# Substitutions at the interface of a nanobody with a TfoX/Sxy family protein

The starting design was a nanobody (VHH) modelled against a TfoX/Sxy family protein from a Deltaproteobacteria bacterium.

Target sequence: MEKPTEAIVRLFHSLIPGDPAVERRSMFGMPCAFVNGQMFLGTFEDSLVLRVGPTRAAALHGEAGLAVFSPPRGGAWKEYLQVSPTLLGDNSRLPGLVDEALTFTAAAPPKKKAAPRRAPKQAPKT

Starting binder sequence: QVQLVESGGGLVQTGDSLRLSCAASGRTDSLDVIGWFRQAPGKERELVAAIFIALGATYYADFAKGRFTISRDNAKNMLYLRMSSLKPEDTAVYYCAADSEDSYYSDDDDPAYWGQGTQVTVSS

Structure prediction before any mutation:
């Protein structure tokens, strides 16, 4: 897995809604955003990943820079839209897609909230 | 809190297969991602393979594709790495690692939870 580029990371952070219910998390160094304990916006290599629901992801599949998320060696995740910014050509659509993903994910049944205790990130001695 | 314990490392020869195991305990029902890293002497730690549970994705580094298989047994809280066609370049300490929902974003890119590591040595 390639680390996300600085460009994708900057784009991700620029797209985070100001809603105080949004929580930023990291999955092995890939920034992600959650609402109600569920991811609605993430990064995967050089792409953004948005949880817009299966109807909307299917409807957008095949537009330039947009596809149903189909990770290598995994099955298609039908609720998730993969956005390739280099193929999209114009980032003006992204805030609207992110708002849609936030709305969809916030309406899903919430996960039980984990206690807000943070474990320090520690790597074994190199 | 999640605890991770690796096992299954050892000394093998070029071309051999080896299966690493990682026993997960604690709050394993809230994992976002779990996977394997490795670090060879004098080199940076690198991701080998991962199951991105929150995304439903499985990832392999280029050096692992076609040779390594990651799998998870949720009932036993076990993560496995089956390594085949091992090469001397695969010699490293292998670590199980995870992030969970009780870990939140920070500027540090490292996983929140780590095992102690298990040594794999591949002789020519």
């Amino acid at each position: 897995m390639e680390k996300p580029t600085e460009a994708i990371v900057r784009l991700f952070h620029s797209l985070i809604p100001g809603d105080p219910a949004v929580e930023r998390r990291s999955m092995f160094g890939m920034p992600c955003a959650f609402v109600n304990g569920q991811m609605f916006l993430g990064t995967f290599e050089d792409s953004l990943v948005l949880r817009v629901g299966p109807t909307r992801a299917a409807a957008l599949h095949g537009e330039a820079g947009l596809a149903v998320f189909s990770p290598p060696r995994g099955g298609a995740w039908k609720e998730y839209l993969q956005v390739s910014p280099t193929l999209l050509g114009d980032n003006s659509r992204l805030p609207g897609l992110v708002d849609e993903a936030l709305t969809f994910t916030a309406a899903a049944p919430p996960k039980k909230k984990a206690a807000p205790r943070r474990a320090p990130k520690q790597a074994p001695k190199t | 809190q999640v605890q991770l314990v690796e096992s299954g490392g050892g000394l093998v020869q070029t071309g051999d297969s080896l299966r690493l195991s990682c026993a997960a305990s604690g709050r394993t029902d809230s994992l976002d991602v779990i996977g394997w890293f490795r670090q060879a002497p004098g080199k940076e730690r690198e991701l080998v393979a991962a199951i991105f549970i929150a995304l439903g994705a499985t990832y392999y580094a280029d050096f692992a594709k076609g040779r390594f298989t990651i799998s998870r047994d949720n009932a036993k809280n076990m993560l496995y790495l089956r390594m085949s066609s091992l090469k001397p370049e695969d010699t490293a300490v292998y670590y199980c690692a995870a992030d969970s929902e009780d870990s939140y974003y920070s500027d540090d890119d490292d996983p929140a939870y780590w095992g102690q590591g298990t040594q794999v040595t591949v002789s020519s």

Residues were numbered sequentially along each chain, without an antibody numbering scheme. Binder residues V33, F37, L47, A50, A97 and P111 surrounded target F28, while binder D32, V33, F52 and L55 lay against the adjacent target M27. In CDR3, Y105 rested on a patch formed by target H13, R24, R25, S26 and P31.

All structures were computed, and each effect was judged by a score of the predicted interface, with nothing measured experimentally. Each mutant binder was made from, and compared with, the baseline, meaning the best design up to that point.

## G35→S and Y105→N

Combining G35→S in CDR1 with Y105→N in CDR3 gave a large predicted loss. G35 had grazed target F28, and Y105 had covered the patch around target R25. The mutant could not be placed reliably. Crowding beside target F28 and removal of the aromatic ring were both plausible causes, and neither substitution was kept.

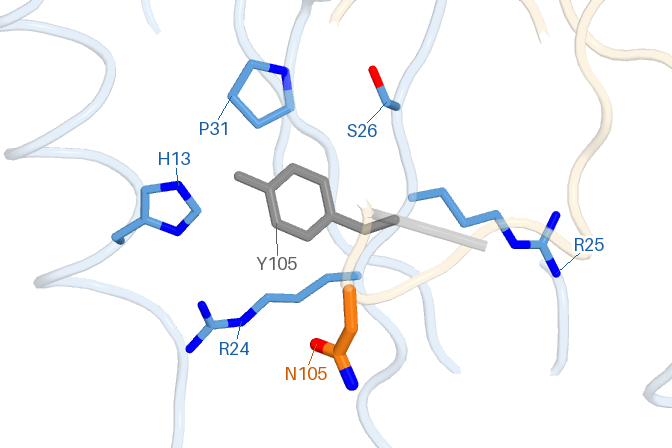
Y105→N overlaid on the earlier pose near target H13, R24, R25, S26 and P31, with the old side chain gray, the new one orange and target residues blue. Each close-up shows one of several predicted models, with close polar atoms joined by dashes; the text goes by what most predictions agree on, which may be fewer bonds.

## Y59→P

The CDR2 mutant Y59→P was far inferior by the score and was discarded. Y59 had lain against target M1 and hydrogen-bonded to its backbone, whereas the mutant had no dependable pose. Proline lacks both the phenol group and a backbone NH, so it may have removed the contact and distorted the local strand.

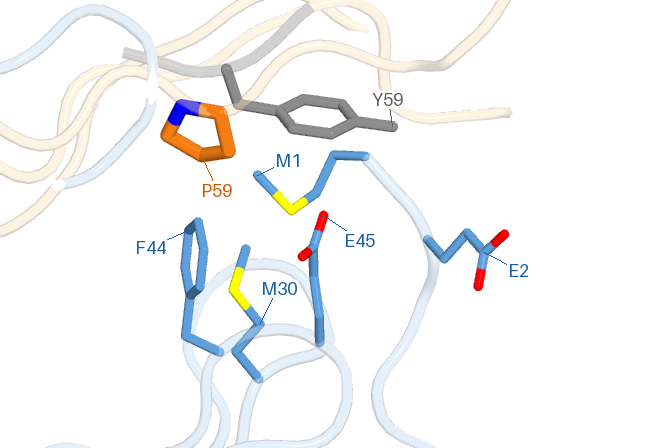
Y59→P beside target M1, M30 and F44.

## D109→G

Predicted affinity rose with D109→G in CDR3, and this mutant became the baseline. D109 had met target G29 through packing and a backbone-to-backbone hydrogen bond; glycine only brushed target F28 and G29. The binder shifted, however, so that its D32 formed a salt bridge with target K112, and the backbones of its L31 and L55 bonded to target K112 and K111, respectively. The smaller, more flexible residue may have allowed this repositioning.

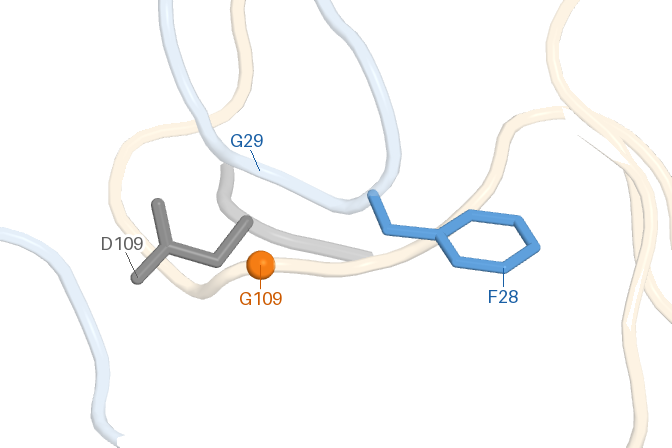
D109→G near target F28 and G29, with the earlier binder overlaid on the mutant's pose.

## D32→Y and I53→F

Together, D32→Y in CDR1 and I53→F in CDR2 were computed to be strongly unfavorable and were not retained. Tyrosine still contacted target R25, M27 and F34 but could not reproduce the aspartate's salt bridges to target R25 and K112. I53 had skimmed target K112, while F53 found no consistent partner. The pose moved, and the backbone bonds to target K111 and K112 disappeared. Added bulk or lost charge could have contributed.

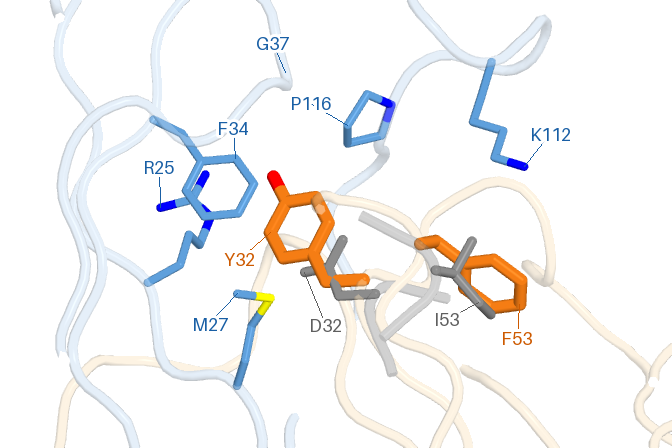
D32→Y and I53→F with target R25, M27, F34 and K112.

## D29→H, L55→A and Y104→E

The mutant carrying D29→H, L55→A and Y104→E, one in each CDR, was superior by the score, and all three were carried forward. D29 had lightly touched target K113, whereas H29 rested on target A115. E104 gave up the tyrosine's marginal contact with target S26. L55 had spanned target M27, M39, W77 and Y80; alanine stayed against W77 and bonded to Y80 through its backbone.

In the altered pose, binder A54 reached target M27 and made a main-chain hydrogen bond with target M39, and the backbone of binder T58 bonded to target W77. Binder E101 lost its salt bridge to target R25. Shortening residue 55 may have let CDR2 settle closer, although no mutant tested it alone.

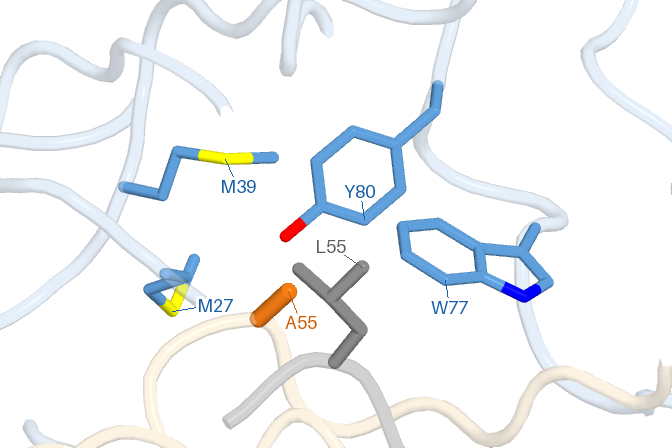
L55→A among target M27, M39, W77 and Y80.

## S30→E and L31→I

A predicted gain followed from S30→E and L31→I in CDR1, and both entered the baseline. Neither position held a stable contact with the target before or after, so the contacts did not explain the result.

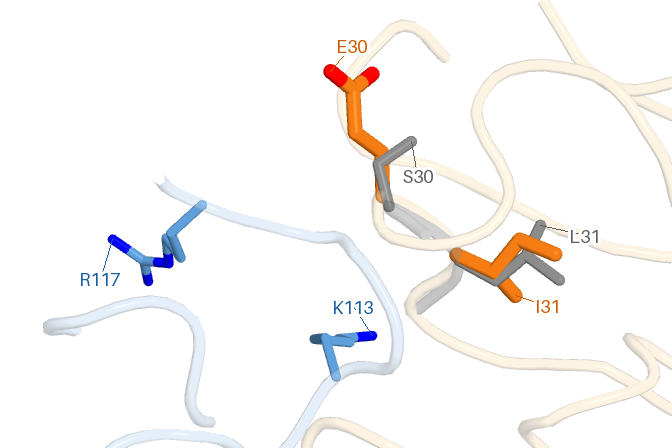
S30→E and L31→I with target K113 and R117.

## T58→S, D107→G and D108→S

Predicted affinity fell with T58→S, D107→G and D108→S, leaving the baseline unchanged. S58 preserved the backbone bond to target W77, and residue 108 remained peripheral, near target K3. The clearest local change was at binder position 107, where aspartate had lain against target V9 and hydrogen-bonded to target H13, and glycine did neither. Binder Y105 also lost its bond to H13. A looser hold on this helical region was a likely, though not isolated, cause.

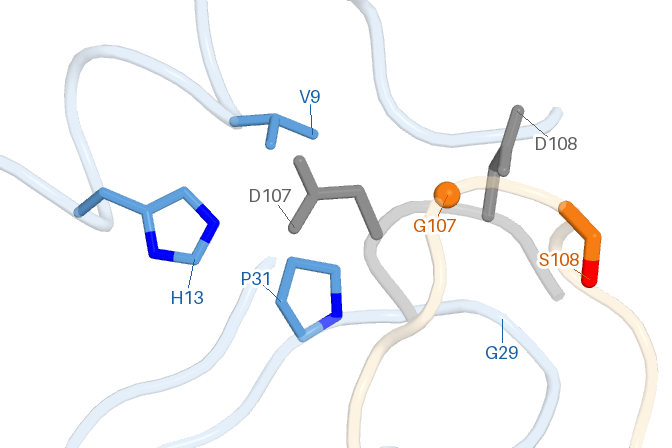
D107→G and D108→S near target V9, H13, G29 and P31.

## A98→N and Y105→Q

The CDR3 pair A98→N and Y105→Q produced a large predicted loss and was dropped. Residue 98 only grazed target F28 in either form. Glutamine kept none of the tyrosine's contacts steadily, and as the binder moved, its A97, S106 and D107 lost contacts with target F28, S26 and V9, respectively. This pattern suggested that the ring helped position the surrounding loop.

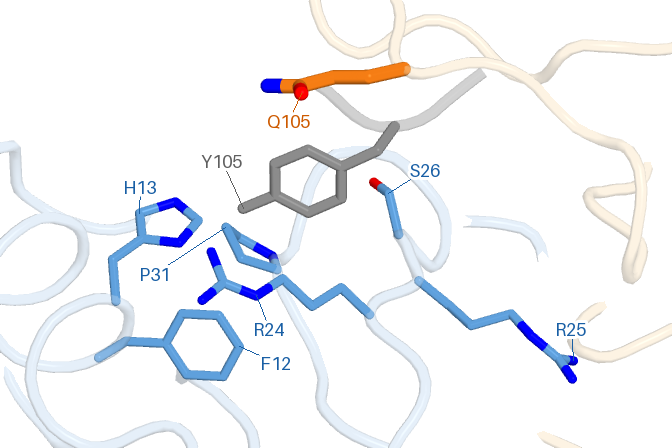
Y105→Q with target H13, R24, R25, S26 and P31.

## F52→I and G109→M

With F52→I and G109→M, the design was far inferior by the score, and the baseline stood. Isoleucine retained contact with target M27 and W77 but no longer reached target M30. In the baseline, G109 had by now formed a main-chain bond with target G29; methionine exchanged it for packing against target K3, F28 and G29. The pose shifted, and binder A54 lost its contacts with target M27 and M39. Either substitution could have been responsible.

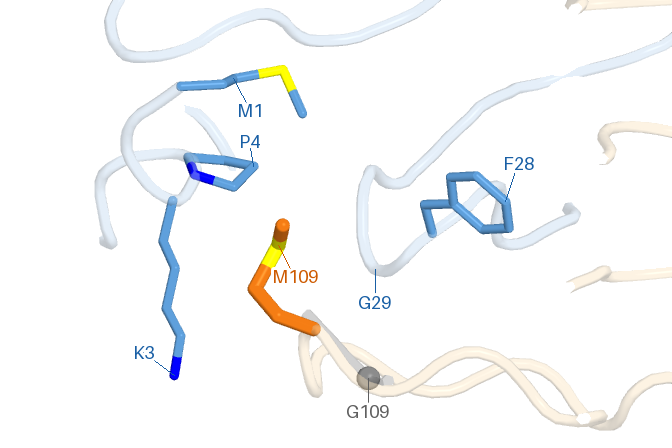
G109→M near target K3, F28 and G29, with the earlier binder overlaid on the mutant's pose.

## A57→I and P111→F

Introducing A57→I and P111→F was computed to be highly unfavorable, and neither was adopted. A57 had sat against target W77 and P111 against target F28, but no trustworthy arrangement emerged for the mutant. Both replacements were larger and may have crowded these aromatic side chains.

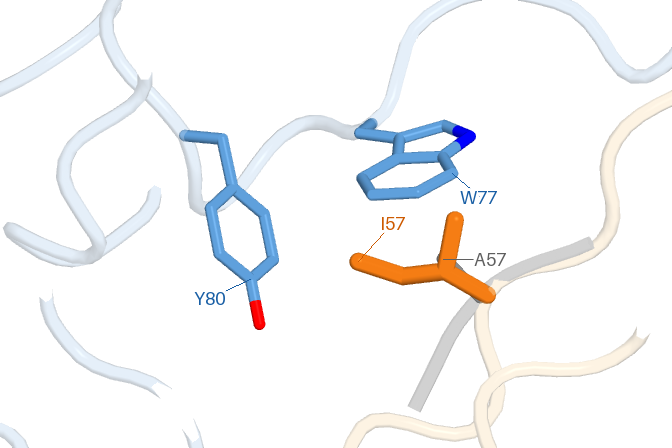
A57→I overlaid on the earlier pose beside target W77 and Y80.

## T58→I and G109→D

Predicted affinity fell sharply when T58→I was combined with the reversion G109→D, so both were set aside. The baseline residues had made backbone hydrogen bonds to target W77 and G29, respectively, and the mutant's placement was uncertain. The outcome agreed with the earlier advantage of glycine over aspartate, although isoleucine's share remained unknown.

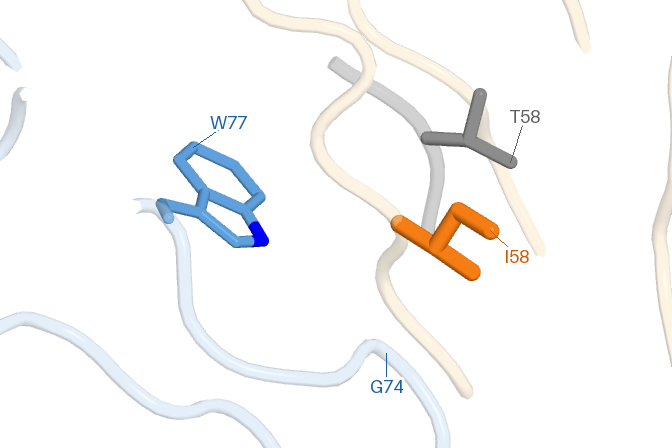
T58→I beside target G74 and W77.

## D32→N

On its own, D32→N caused a large predicted loss and was not kept. Aspartate had contacted target M27 and F34, whereas asparagine kept only F34. The binder shifted, bringing its R27 near the like-charged target R117 and breaking CDR3 contacts with target V9, H13 and S26. Because the two side chains are similar in size, the negative charge probably mattered near target R25 and K112, even though this baseline showed no salt bridge from D32.

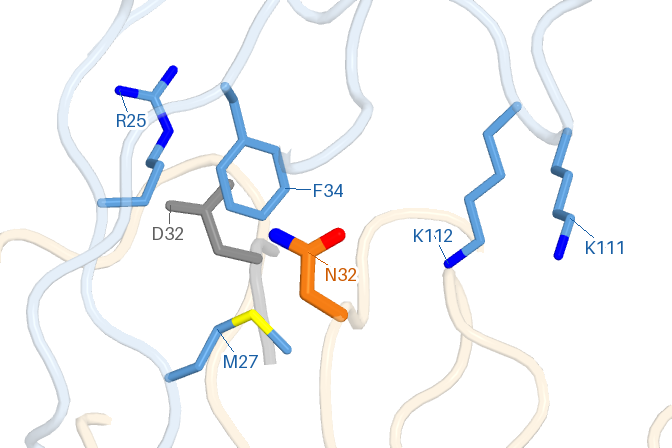
D32→N with target R25, M27, F34, K111 and K112.

## A98→V, D99→N and D108→L

The triple CDR3 mutant A98→V, D99→N and D108→L was markedly inferior by the score and was rejected. D99 had hydrogen-bonded to the backbone of target F28, while the other two residues made only glancing contacts. Disturbing that bond may have contributed, but without a reliable mutant pose the cause stayed unresolved.

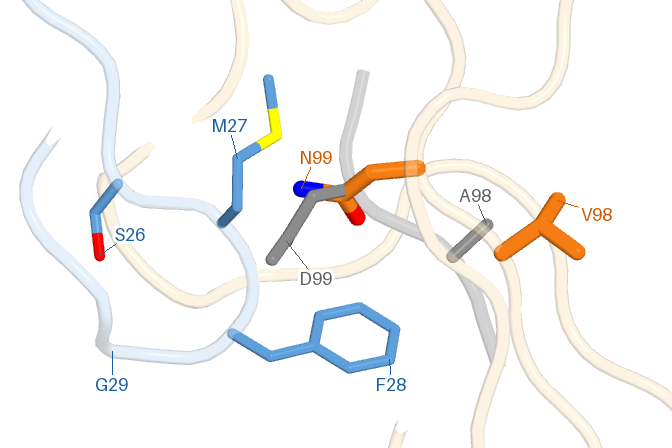
D99→N and A98→V near target S26, M27, F28 and G29.

## Y105→Q

Y105→Q alone was computed to be strongly unfavorable, and tyrosine stayed in the baseline. Glutamine touched target R25 and bonded to the backbone of target S26, but lost the broad packing and the hydrogen bond to target H13. In the shifted pose, binder D99 gained a salt bridge to target R25, while binder D32 and A54 parted from target F34. A flexible amide apparently could not replace the flat ring, and this substitution could by itself account for the earlier loss alongside A98→N.

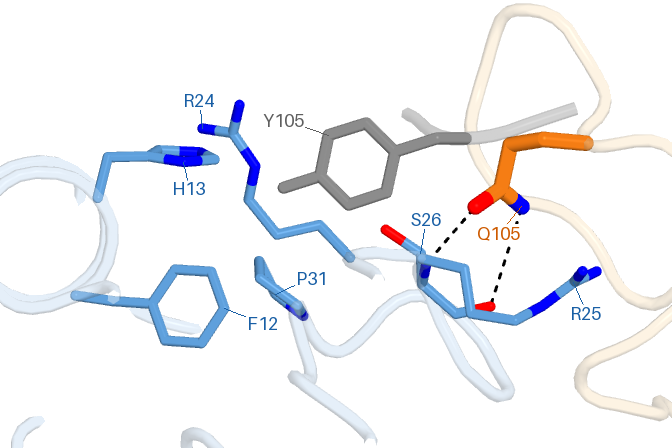
Y105→Q beside target F12, H13, R24, R25, S26 and P31.

## Y105→S and P111→F

A large predicted loss accompanied Y105→S with P111→F, and neither was carried forward. The mutant yielded no credible pose. Serine was presumably too small to cover the tyrosine's patch, and phenylalanine may have crowded target F28, although P111→F was never tested alone.

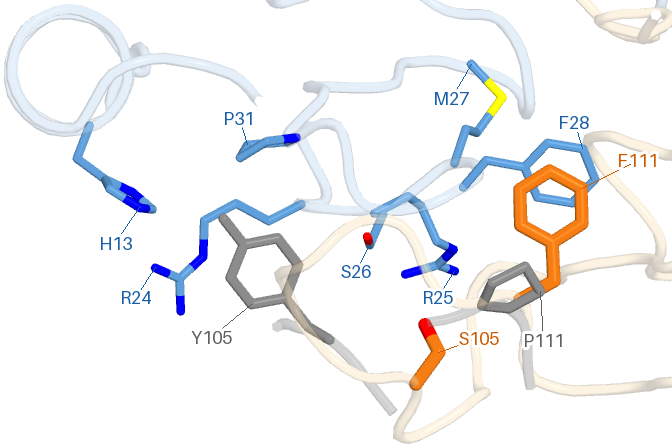
Y105→S and P111→F overlaid on the earlier pose near target H13, R25, F28 and P31.

## The final design and what the predictions favored

The best design combined D29→H, S30→E, L31→I, L55→A, Y104→E and D109→G. It was far superior to the start by the score, and its interface was predicted with confidence.

Final binder sequence: QVQLVESGGGLVQTGDSLRLSCAASGRTHEIDVIGWFRQAPGKERELVAAIFIAAGATYYADFAKGRFTISRDNAKNMLYLRMSSLKPEDTAVYYCAADSEDSEYSDDGDPAYWGQGTQVTVSS

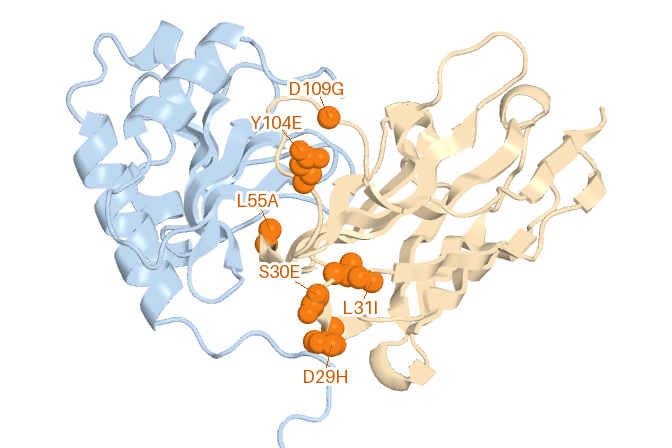
The final complex, with the target pale blue, the binder pale orange and side chains that differ from the start as orange spheres.

The predictions favored a binder that enclosed target M27 and F28 with nonpolar side chains, supplied by V33, F37, L47, A50, F52, A54, A97 and P111. Single substitutions gave the clearest guidance around this core: tyrosine at binder position 105 for the patch around target H13 and R25, aspartate at 32, glycine rather than aspartate at 109, and tyrosine rather than proline at 59.

Combined substitutions more tentatively favored a small residue at binder position 55, with the CDR2 backbone bonding to target M39, W77 and Y80, and retention of the hydrogen-bonding binder aspartates 99 and 107. The changes to avoid, by these predictions, were a smaller polar residue at binder position 105, loss of the charge at 32 and, less certainly, added bulk at close-fitting positions such as 57, 109 and 111.